Interviewer: A phenylalanine sits just after two glycines in a loop of our target, a PAAR repeat-containing protein from Actinoplanes.

The target sequence is: MPHLPAARIGDPISDLAAPMVPGPPTGVLGMPGAGLPPVMGVASVLIAGKPAAVVGTAAVCTPHHALLATNVVRPPTPPRIGGQVMIGGFPAARQFDQVVCNARIVAGAPTVLIGG

The starting minibinder, 94 residues long, is: GEDKRLIKEFLDVFAQIMEYFLEQLKKGKSPALVVPPGEPLREEDRELSKKEKERALARLRWFAEMIKAQGLASKKDVKKFERLLKKIEKEINN

Predicted structure:
Amino acid sequence: MPHLPAARIGDPISDLAAPMVPGPPTGVLGMPGAGLPPVMGVASVLIAGKPAAVVGTAAVCTPHHALLATNVVRPPTPPRIGGQVMIGGFPAARQFDQVVCNARIVAGAPTVLIGG
Amino acid sequence: GEDKRLIKEFLDVFAQIMEYFLEQLKKGKSPALVVPPGEPLREEDRELSKKEKERALARLRWFAEMIKAQGLASKKDVKKFERLLKKIEKEINN
């Protein structure tokens, strides 16, 4: 059972990543410049100094920039074994989770691991 | 093309998120963790606080309004999302 770094706003994603294999960054979690508080990250919960990312957190991926706010972290498939860590009412995002465009989160907080 | 297909996948993802959340509310025992900054995350089985439920509903409403305002979904799908939001609101207030 892998325990993987928790993801935050600002963490990199890659359209070139594979399951458990990071790729070079093609985007980031969050929507800088939108002025919209997501709901997207959980601003009241910081993980190593950055707001936590969750299922539903939007991302910007350069090849898929036309998705705008719809490029969000997907629910894990398959569901995490052993239960689901929740932050702010939604499942916590972690390294290698996918967004809608199928990019994967390639790095997170190495000191905060999420199992499952 | 691909953008249109991915937006359609987003709509499915959004419905899944709402159904997942509604299912957790009905159980009353969803894993929910309020994590202080810098603390290790732990898997715990606890009920969501009322504030956590209300913030989640506000987030879902934001998405539904964005989908409607940008014309991303059919009228049928918008009505489906609005019905799911009403069910979620009812469960939070039960």

How do they meet?

Designer: Every structure and binding effect here is predicted, and none is measured. That phenylalanine, target F90, touches I17 on the binder's first helix, and A56 and L60 on its second. Each candidate is compared with the parent sequence, meaning the best design so far.

Interviewer: What happens with F10→Y and E43→K in the binder?

Designer: F10, in the first helix, rests against target T70, V72 and V100, while E43, in the second strand, grazes target Q84. The candidate ranks far lower. It has no reliable modelled placement, so contacts cannot tell us why.

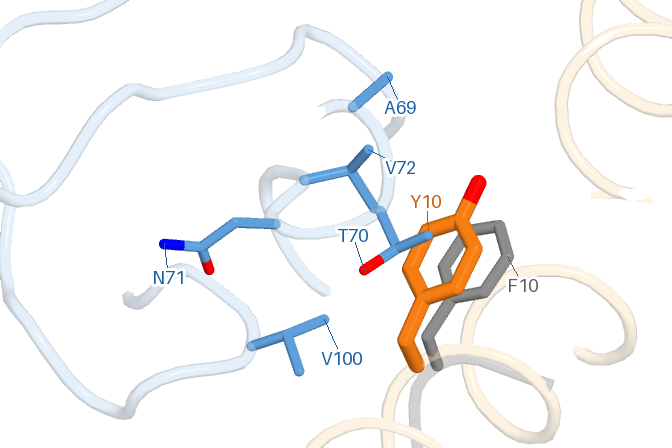
Binder F10→Y, with the old side chain in gray, the new in orange, and target residues including T70, V72 and V100 in blue. These views use one predicted model apiece and draw its polar contacts as dashes; a bond that most other predictions lack is treated as absent in the text.

Interviewer: And F10→L with A58→I?

Designer: F10 has those same partners, and binder A58, in the second helix, has no lasting contact. This pair is predicted to be severely damaging. Again the binding arrangement is uncertain, and neither mutation can be singled out.

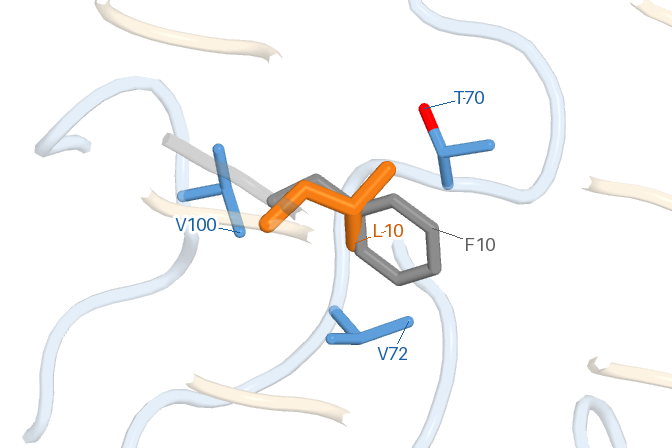
Binder F10→L beside target T70, V72 and V100.

Interviewer: What about F10→G with F63→L?

Designer: This removes the F10 ring and a second-helix ring that contacts target M40 and V72. The candidate ranks far higher and becomes the parent sequence. G10 only skims the target, while L63 meets target V39, M40 and A69. Binder D3, I7 and L11 gain contacts with target A66, L67 and T70, respectively. Less bulk may let the first helix settle closer, though neither mutation's effect is isolated.

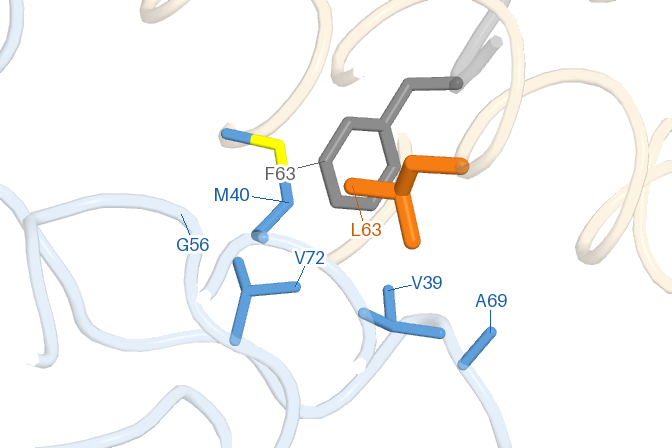
Binder F63→L among target V39, M40, A69 and V72.

Interviewer: How do V13→A and M18→L fare?

Designer: In the first helix, V13 touches target V100 and M18 has no regular partner. The result is inferior by the score. A13 hardly reaches the target, and the second helix loses contacts with target M31 and M40. Valine's extra carbons may help seat the binder.

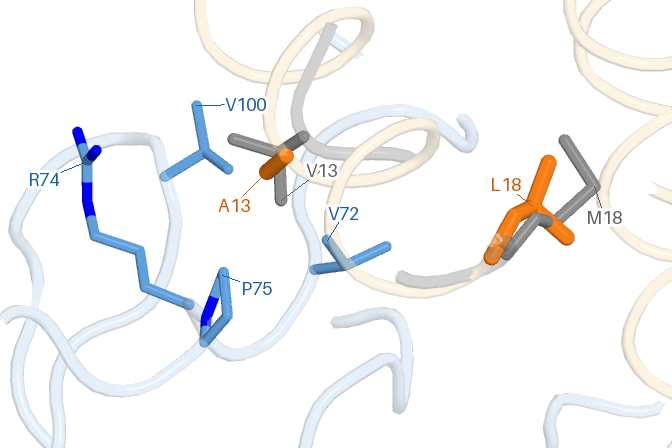
Binder V13→A and M18→L, with target V72, P75 and V100.

Interviewer: Suppose we combine G38→S and L63→F?

Designer: Binder G38, in a loop, shares a backbone hydrogen bond with target T111, and L63 meets target V39, M40 and A69. This ranks much lower. S38 loses the bond. F63 reaches more target residues, but binder I67 leaves target A69 and T70. Either the altered loop or a ring displacing the helix could be responsible.

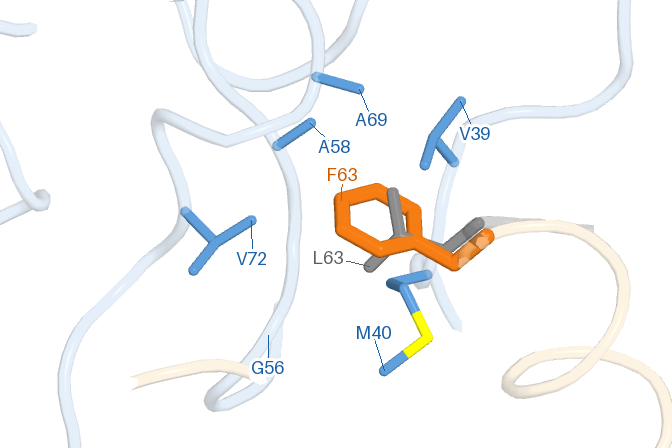
Binder L63→F with target V39, M40, A58, A69 and V72.

Interviewer: What of G10→N and Q70→Y?

Designer: G10 lies lightly against target T70 and V100. Binder Q70, in the second helix, touches target L68 and hydrogen-bonds to the backbone of target A69. The pair is far inferior by the score. No dependable complex emerges, so crowding at position 10 and a lost bond are only guesses.

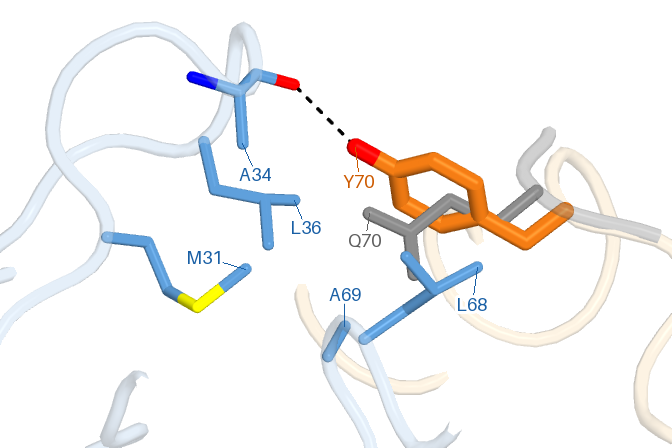
Binder Q70→Y near target M31, L68 and A69.

Interviewer: And R42→M with R59→V?

Designer: Binder R42, in the second strand, has no steady partner. R59, in the second helix, lies against target M40 and V42 and hydrogen-bonds to the backbone of target G88. The candidate ranks lower. M42 brushes target V85, while V59 meets target V39 and M40 without the bond. Arginine's reach and polar tip are plausibly missed.

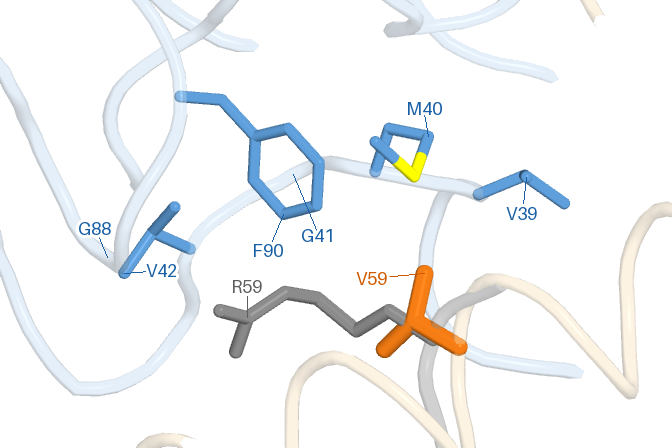
Binder R59→V with target V39, M40, V42 and G88.

Interviewer: Where do Y20→D and W62→M lead?

Designer: Y20, in the first helix, contacts target M86 and P91, whereas W62, in the second, makes no consistent contact. Together the mutations are predicted to be advantageous, and both enter the parent sequence. D20 merely grazes target P75, but M62 now lies against target P37. Flexible methionine may fit that proline better, although its effect isn't isolated.

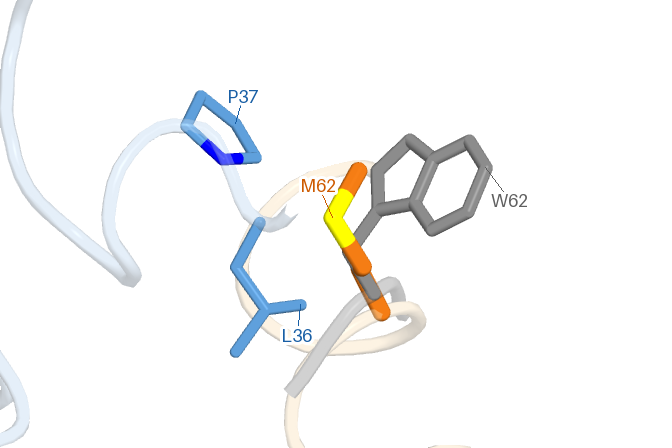
Binder W62→M beside target L36 and P37.

Interviewer: How about G10→F with Q70→L?

Designer: G10 still skims target T70 and V100, and Q70 holds target L68 and A69. This ranks far lower. L70 loses its hold, including the hydrogen bond. F10 regains its old partners, but the contacts of binder D3, I7 and L11 disappear, supporting the idea that the ring props the helix away.

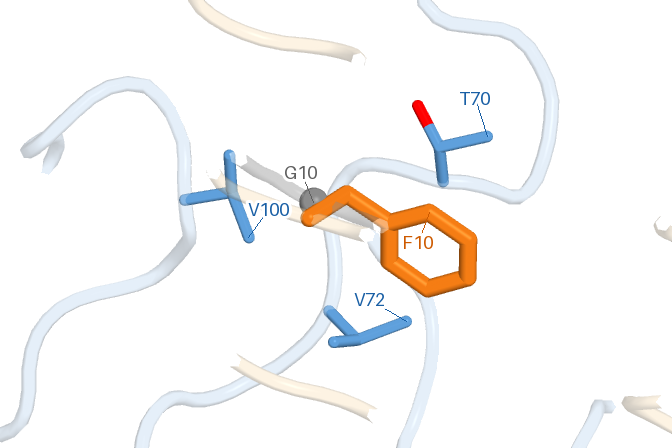
Binder G10→F with target T70, V72 and V100.

Interviewer: What does A56→I do alone?

Designer: Binder A56 sits against target F90, and the mutation is predicted to be highly damaging. I56 still touches that ring, but binder F21 and L48 lose target G89, and R59 loses target V42. The branched side chain probably wedges a tight junction open.

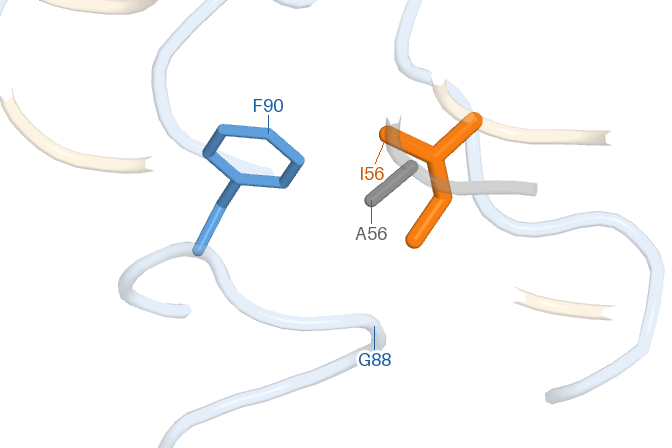
Binder A56→I next to target G88 and F90.

Interviewer: And P31→Y?

Designer: Binder P31, in the first strand, has only glancing contact with target Q84 and M86. The ranking is essentially unchanged, and the parent sequence stays. Y31 makes the same faint contacts and binder L33 loses target V85, so the ring seems to add nothing useful.

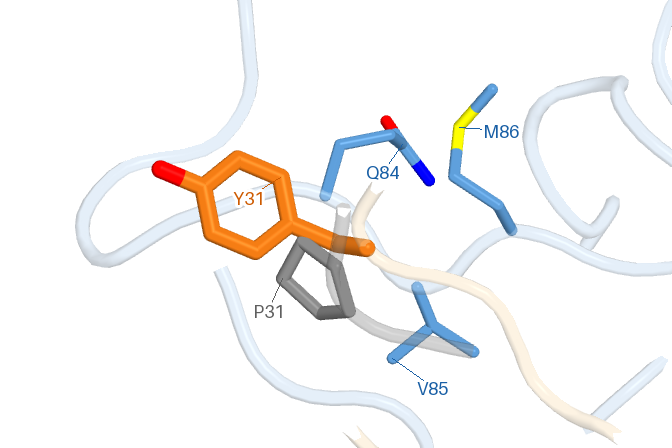
Binder P31→Y alongside target Q84, V85 and M86.

Interviewer: What comes of R59→Q with M62→I?

Designer: R59 contacts target M40 and V42, and M62 contacts target P37. The pair is predicted to be tolerated, but isn't carried forward. Q59 keeps target M40, while I62 just brushes target V39. Glutamine may be long and polar enough to stand in for arginine, and methionine appears replaceable.

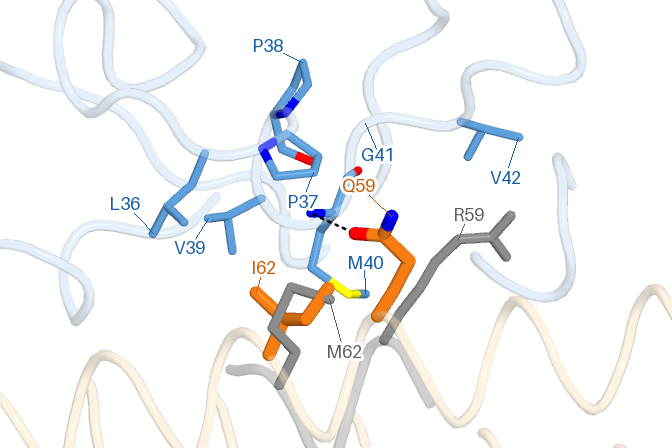
Binder R59→Q and M62→I with target P37, V39, M40 and V42.

Interviewer: And L6→P with E9→I, in the first helix?

Designer: L6 nestles against target L67 and C101, and E9 forms a salt bridge with target R74. This candidate is inferior by the score. P6 retains only L67, I9 trades the bridge for target V100, and binder D3 loses target A66. Proline's tendency to disrupt helices and the missing charge pair are both plausible causes.

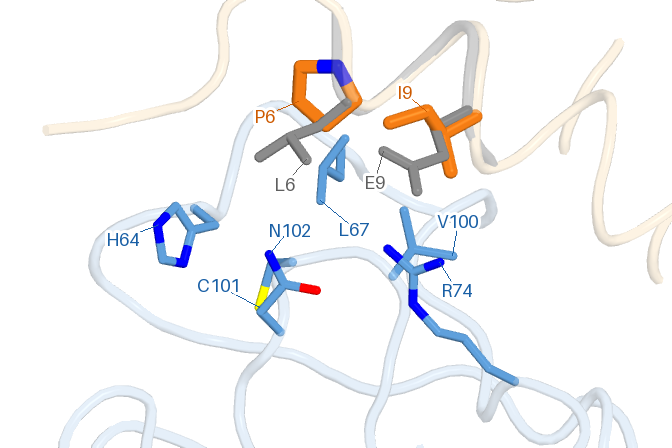
Binder L6→P and E9→I with target L67, R74, V100 and C101.

Interviewer: How does D3→S compare?

Designer: D3, near the start of that helix, touches target A66. The candidate ranks about level, so D3 remains. S3 scarcely reaches target A66 and L67, suggesting that this edge contact matters little by itself.

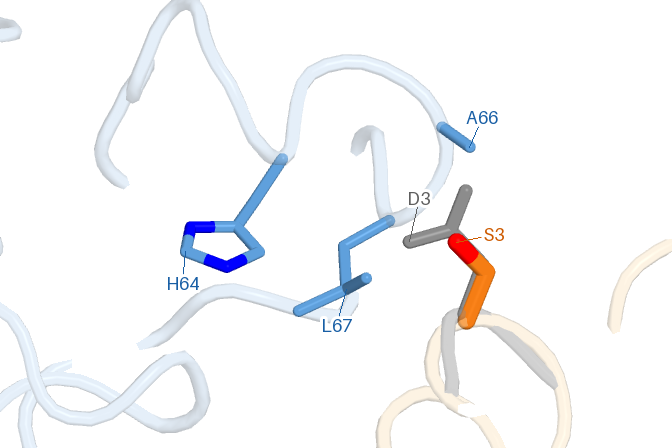
Binder D3→S near target H64, A66 and L67.

Interviewer: What about L33→W?

Designer: L33, in the first strand, contacts target V85 and I87 and makes a backbone hydrogen bond with target M86. Tryptophan is predicted to be tolerated, though it isn't adopted. Only the V85 contact survives, and binder L63 loses target V39. The contacts don't explain why this costs so little.

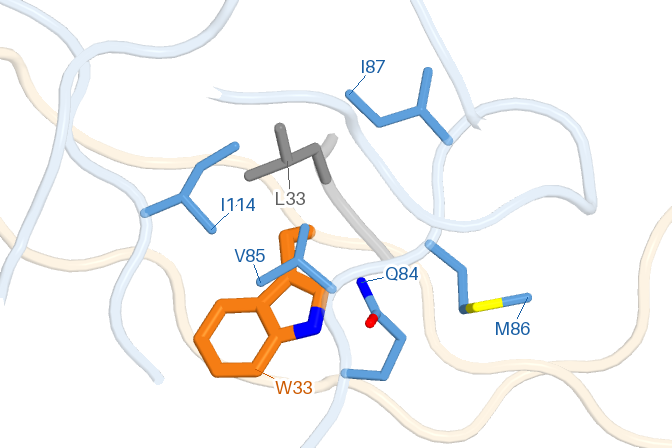
Binder L33→W with target V85, M86 and I87.

Interviewer: How does I7→F fare with R59→W?

Designer: I7, in the first helix, touches target L67, and R59 rests against target M40 and V42. The candidate ranks lower. F7 shifts to target T70, while W59 hydrogen-bonds to the backbone of target M40 and reaches target V54, G56 and F90. Yet binder D3, L11 and L60 lose contacts, so the rings may unseat the helices.

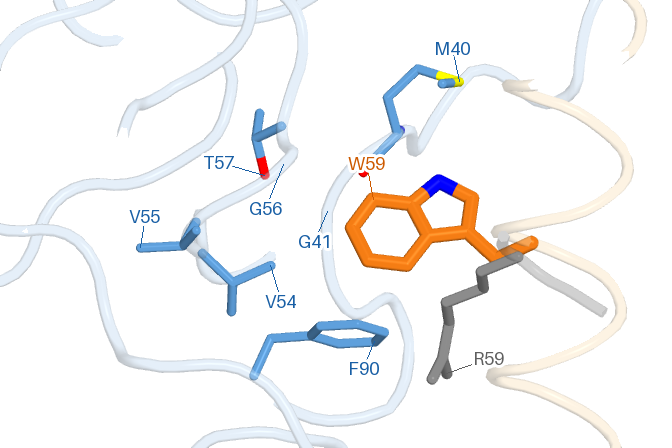
Binder R59→W with target M40, V54, G56 and F90.

Interviewer: And in the first strand, A32→Q?

Designer: Binder A32 only just reaches target M86. The candidate is superior by the score, and Q32 joins the parent sequence. Its longer side chain lies against that methionine, which probably explains the gain. Elsewhere, binder V35, R59 and M62 pick up target V45, P37 and P38, respectively, while L63 gives up target V39 and A69.

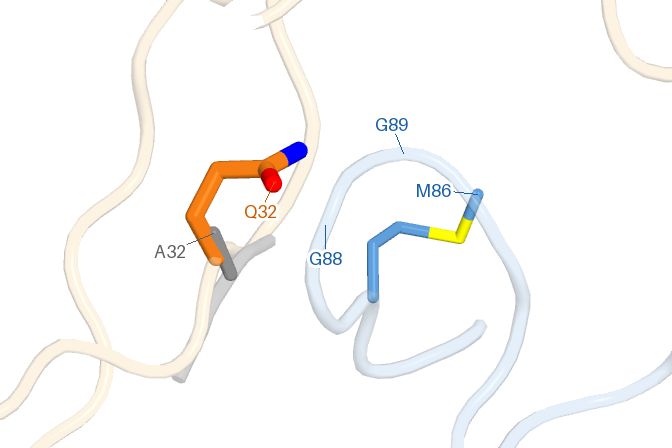
Binder A32→Q beside target M86, G88 and G89.

Interviewer: What about P31→K with L63→H?

Designer: P31 now shares a backbone hydrogen bond with target M86, and L63 touches target M40. The pair ranks about the same and isn't kept. K31 retains that bond, touches target V85 and bonds to the backbone of target G82, while H63 bonds to that of target A69. Contacts lost by binder L41, E43 and R59 may offset these gains.

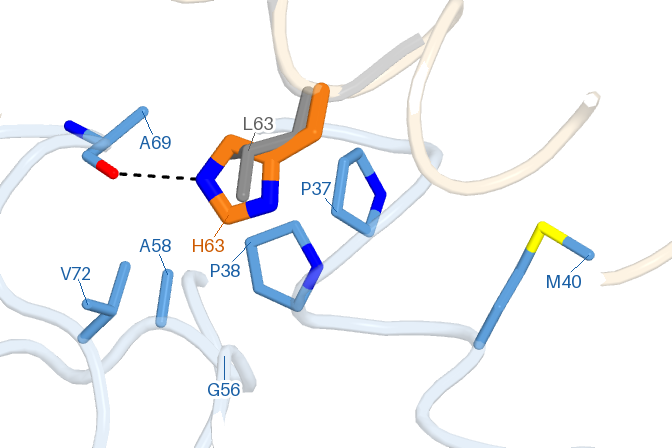
Binder L63→H among target M40, A69 and V72.

Interviewer: And E43→W with R59→V?

Designer: E43 touches target V85, while R59 meets target P37 and V42 and bonds to the backbone of target G88. This is predicted to be damaging. W43 finds no lasting partner and V59 only grazes target V39. Valine again seems too short, though tryptophan may contribute.

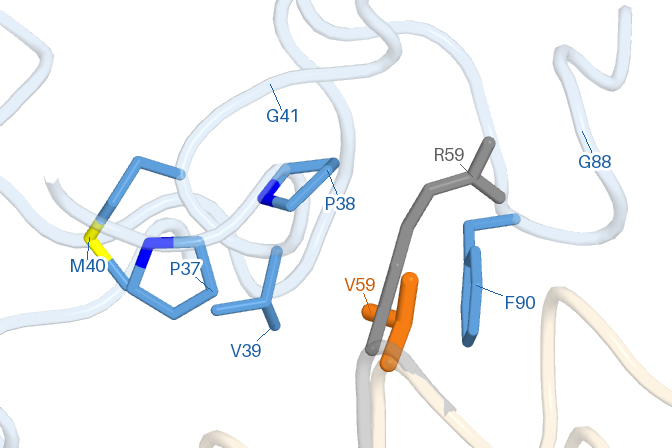
Binder R59→V with target P37, V39 and G88.

Interviewer: Which design is best overall?

Designer: The one carrying F10→G, Y20→D, A32→Q, W62→M and F63→L. It ranks far higher than the start, with a confidently predicted interface.

Its sequence is: GEDKRLIKEGLDVFAQIMEDFLEQLKKGKSPQLVVPPGEPLREEDRELSKKEKERALARLRMLAEMIKAQGLASKKDVKKFERLLKKIEKEINN

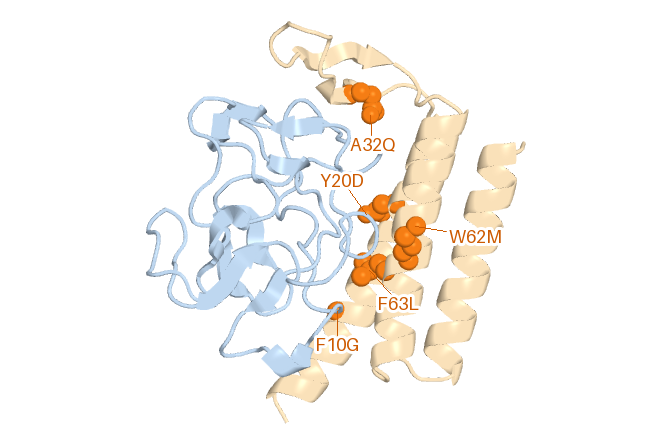
The final complex, with the target pale blue, the binder pale orange and side chains that differ from the start as orange spheres.

Interviewer: So what does this target want from a binder?

Designer: The predictions favor closely seated helices, with glycine at binder position 10, alanine at 56, and nonpolar side chains at 6, 7, 11, 13, 17 and 60 against the target's largely hydrophobic loops. They favor glutamine at 32 beside target M86, a long polar residue at 59, and probably keeping E9's salt bridge and Q70's hydrogen bond. They disfavor isoleucine at 56 and, judging from paired mutations, larger residues at 10, proline at 6, valine or tryptophan at 59, and phenylalanine at 63.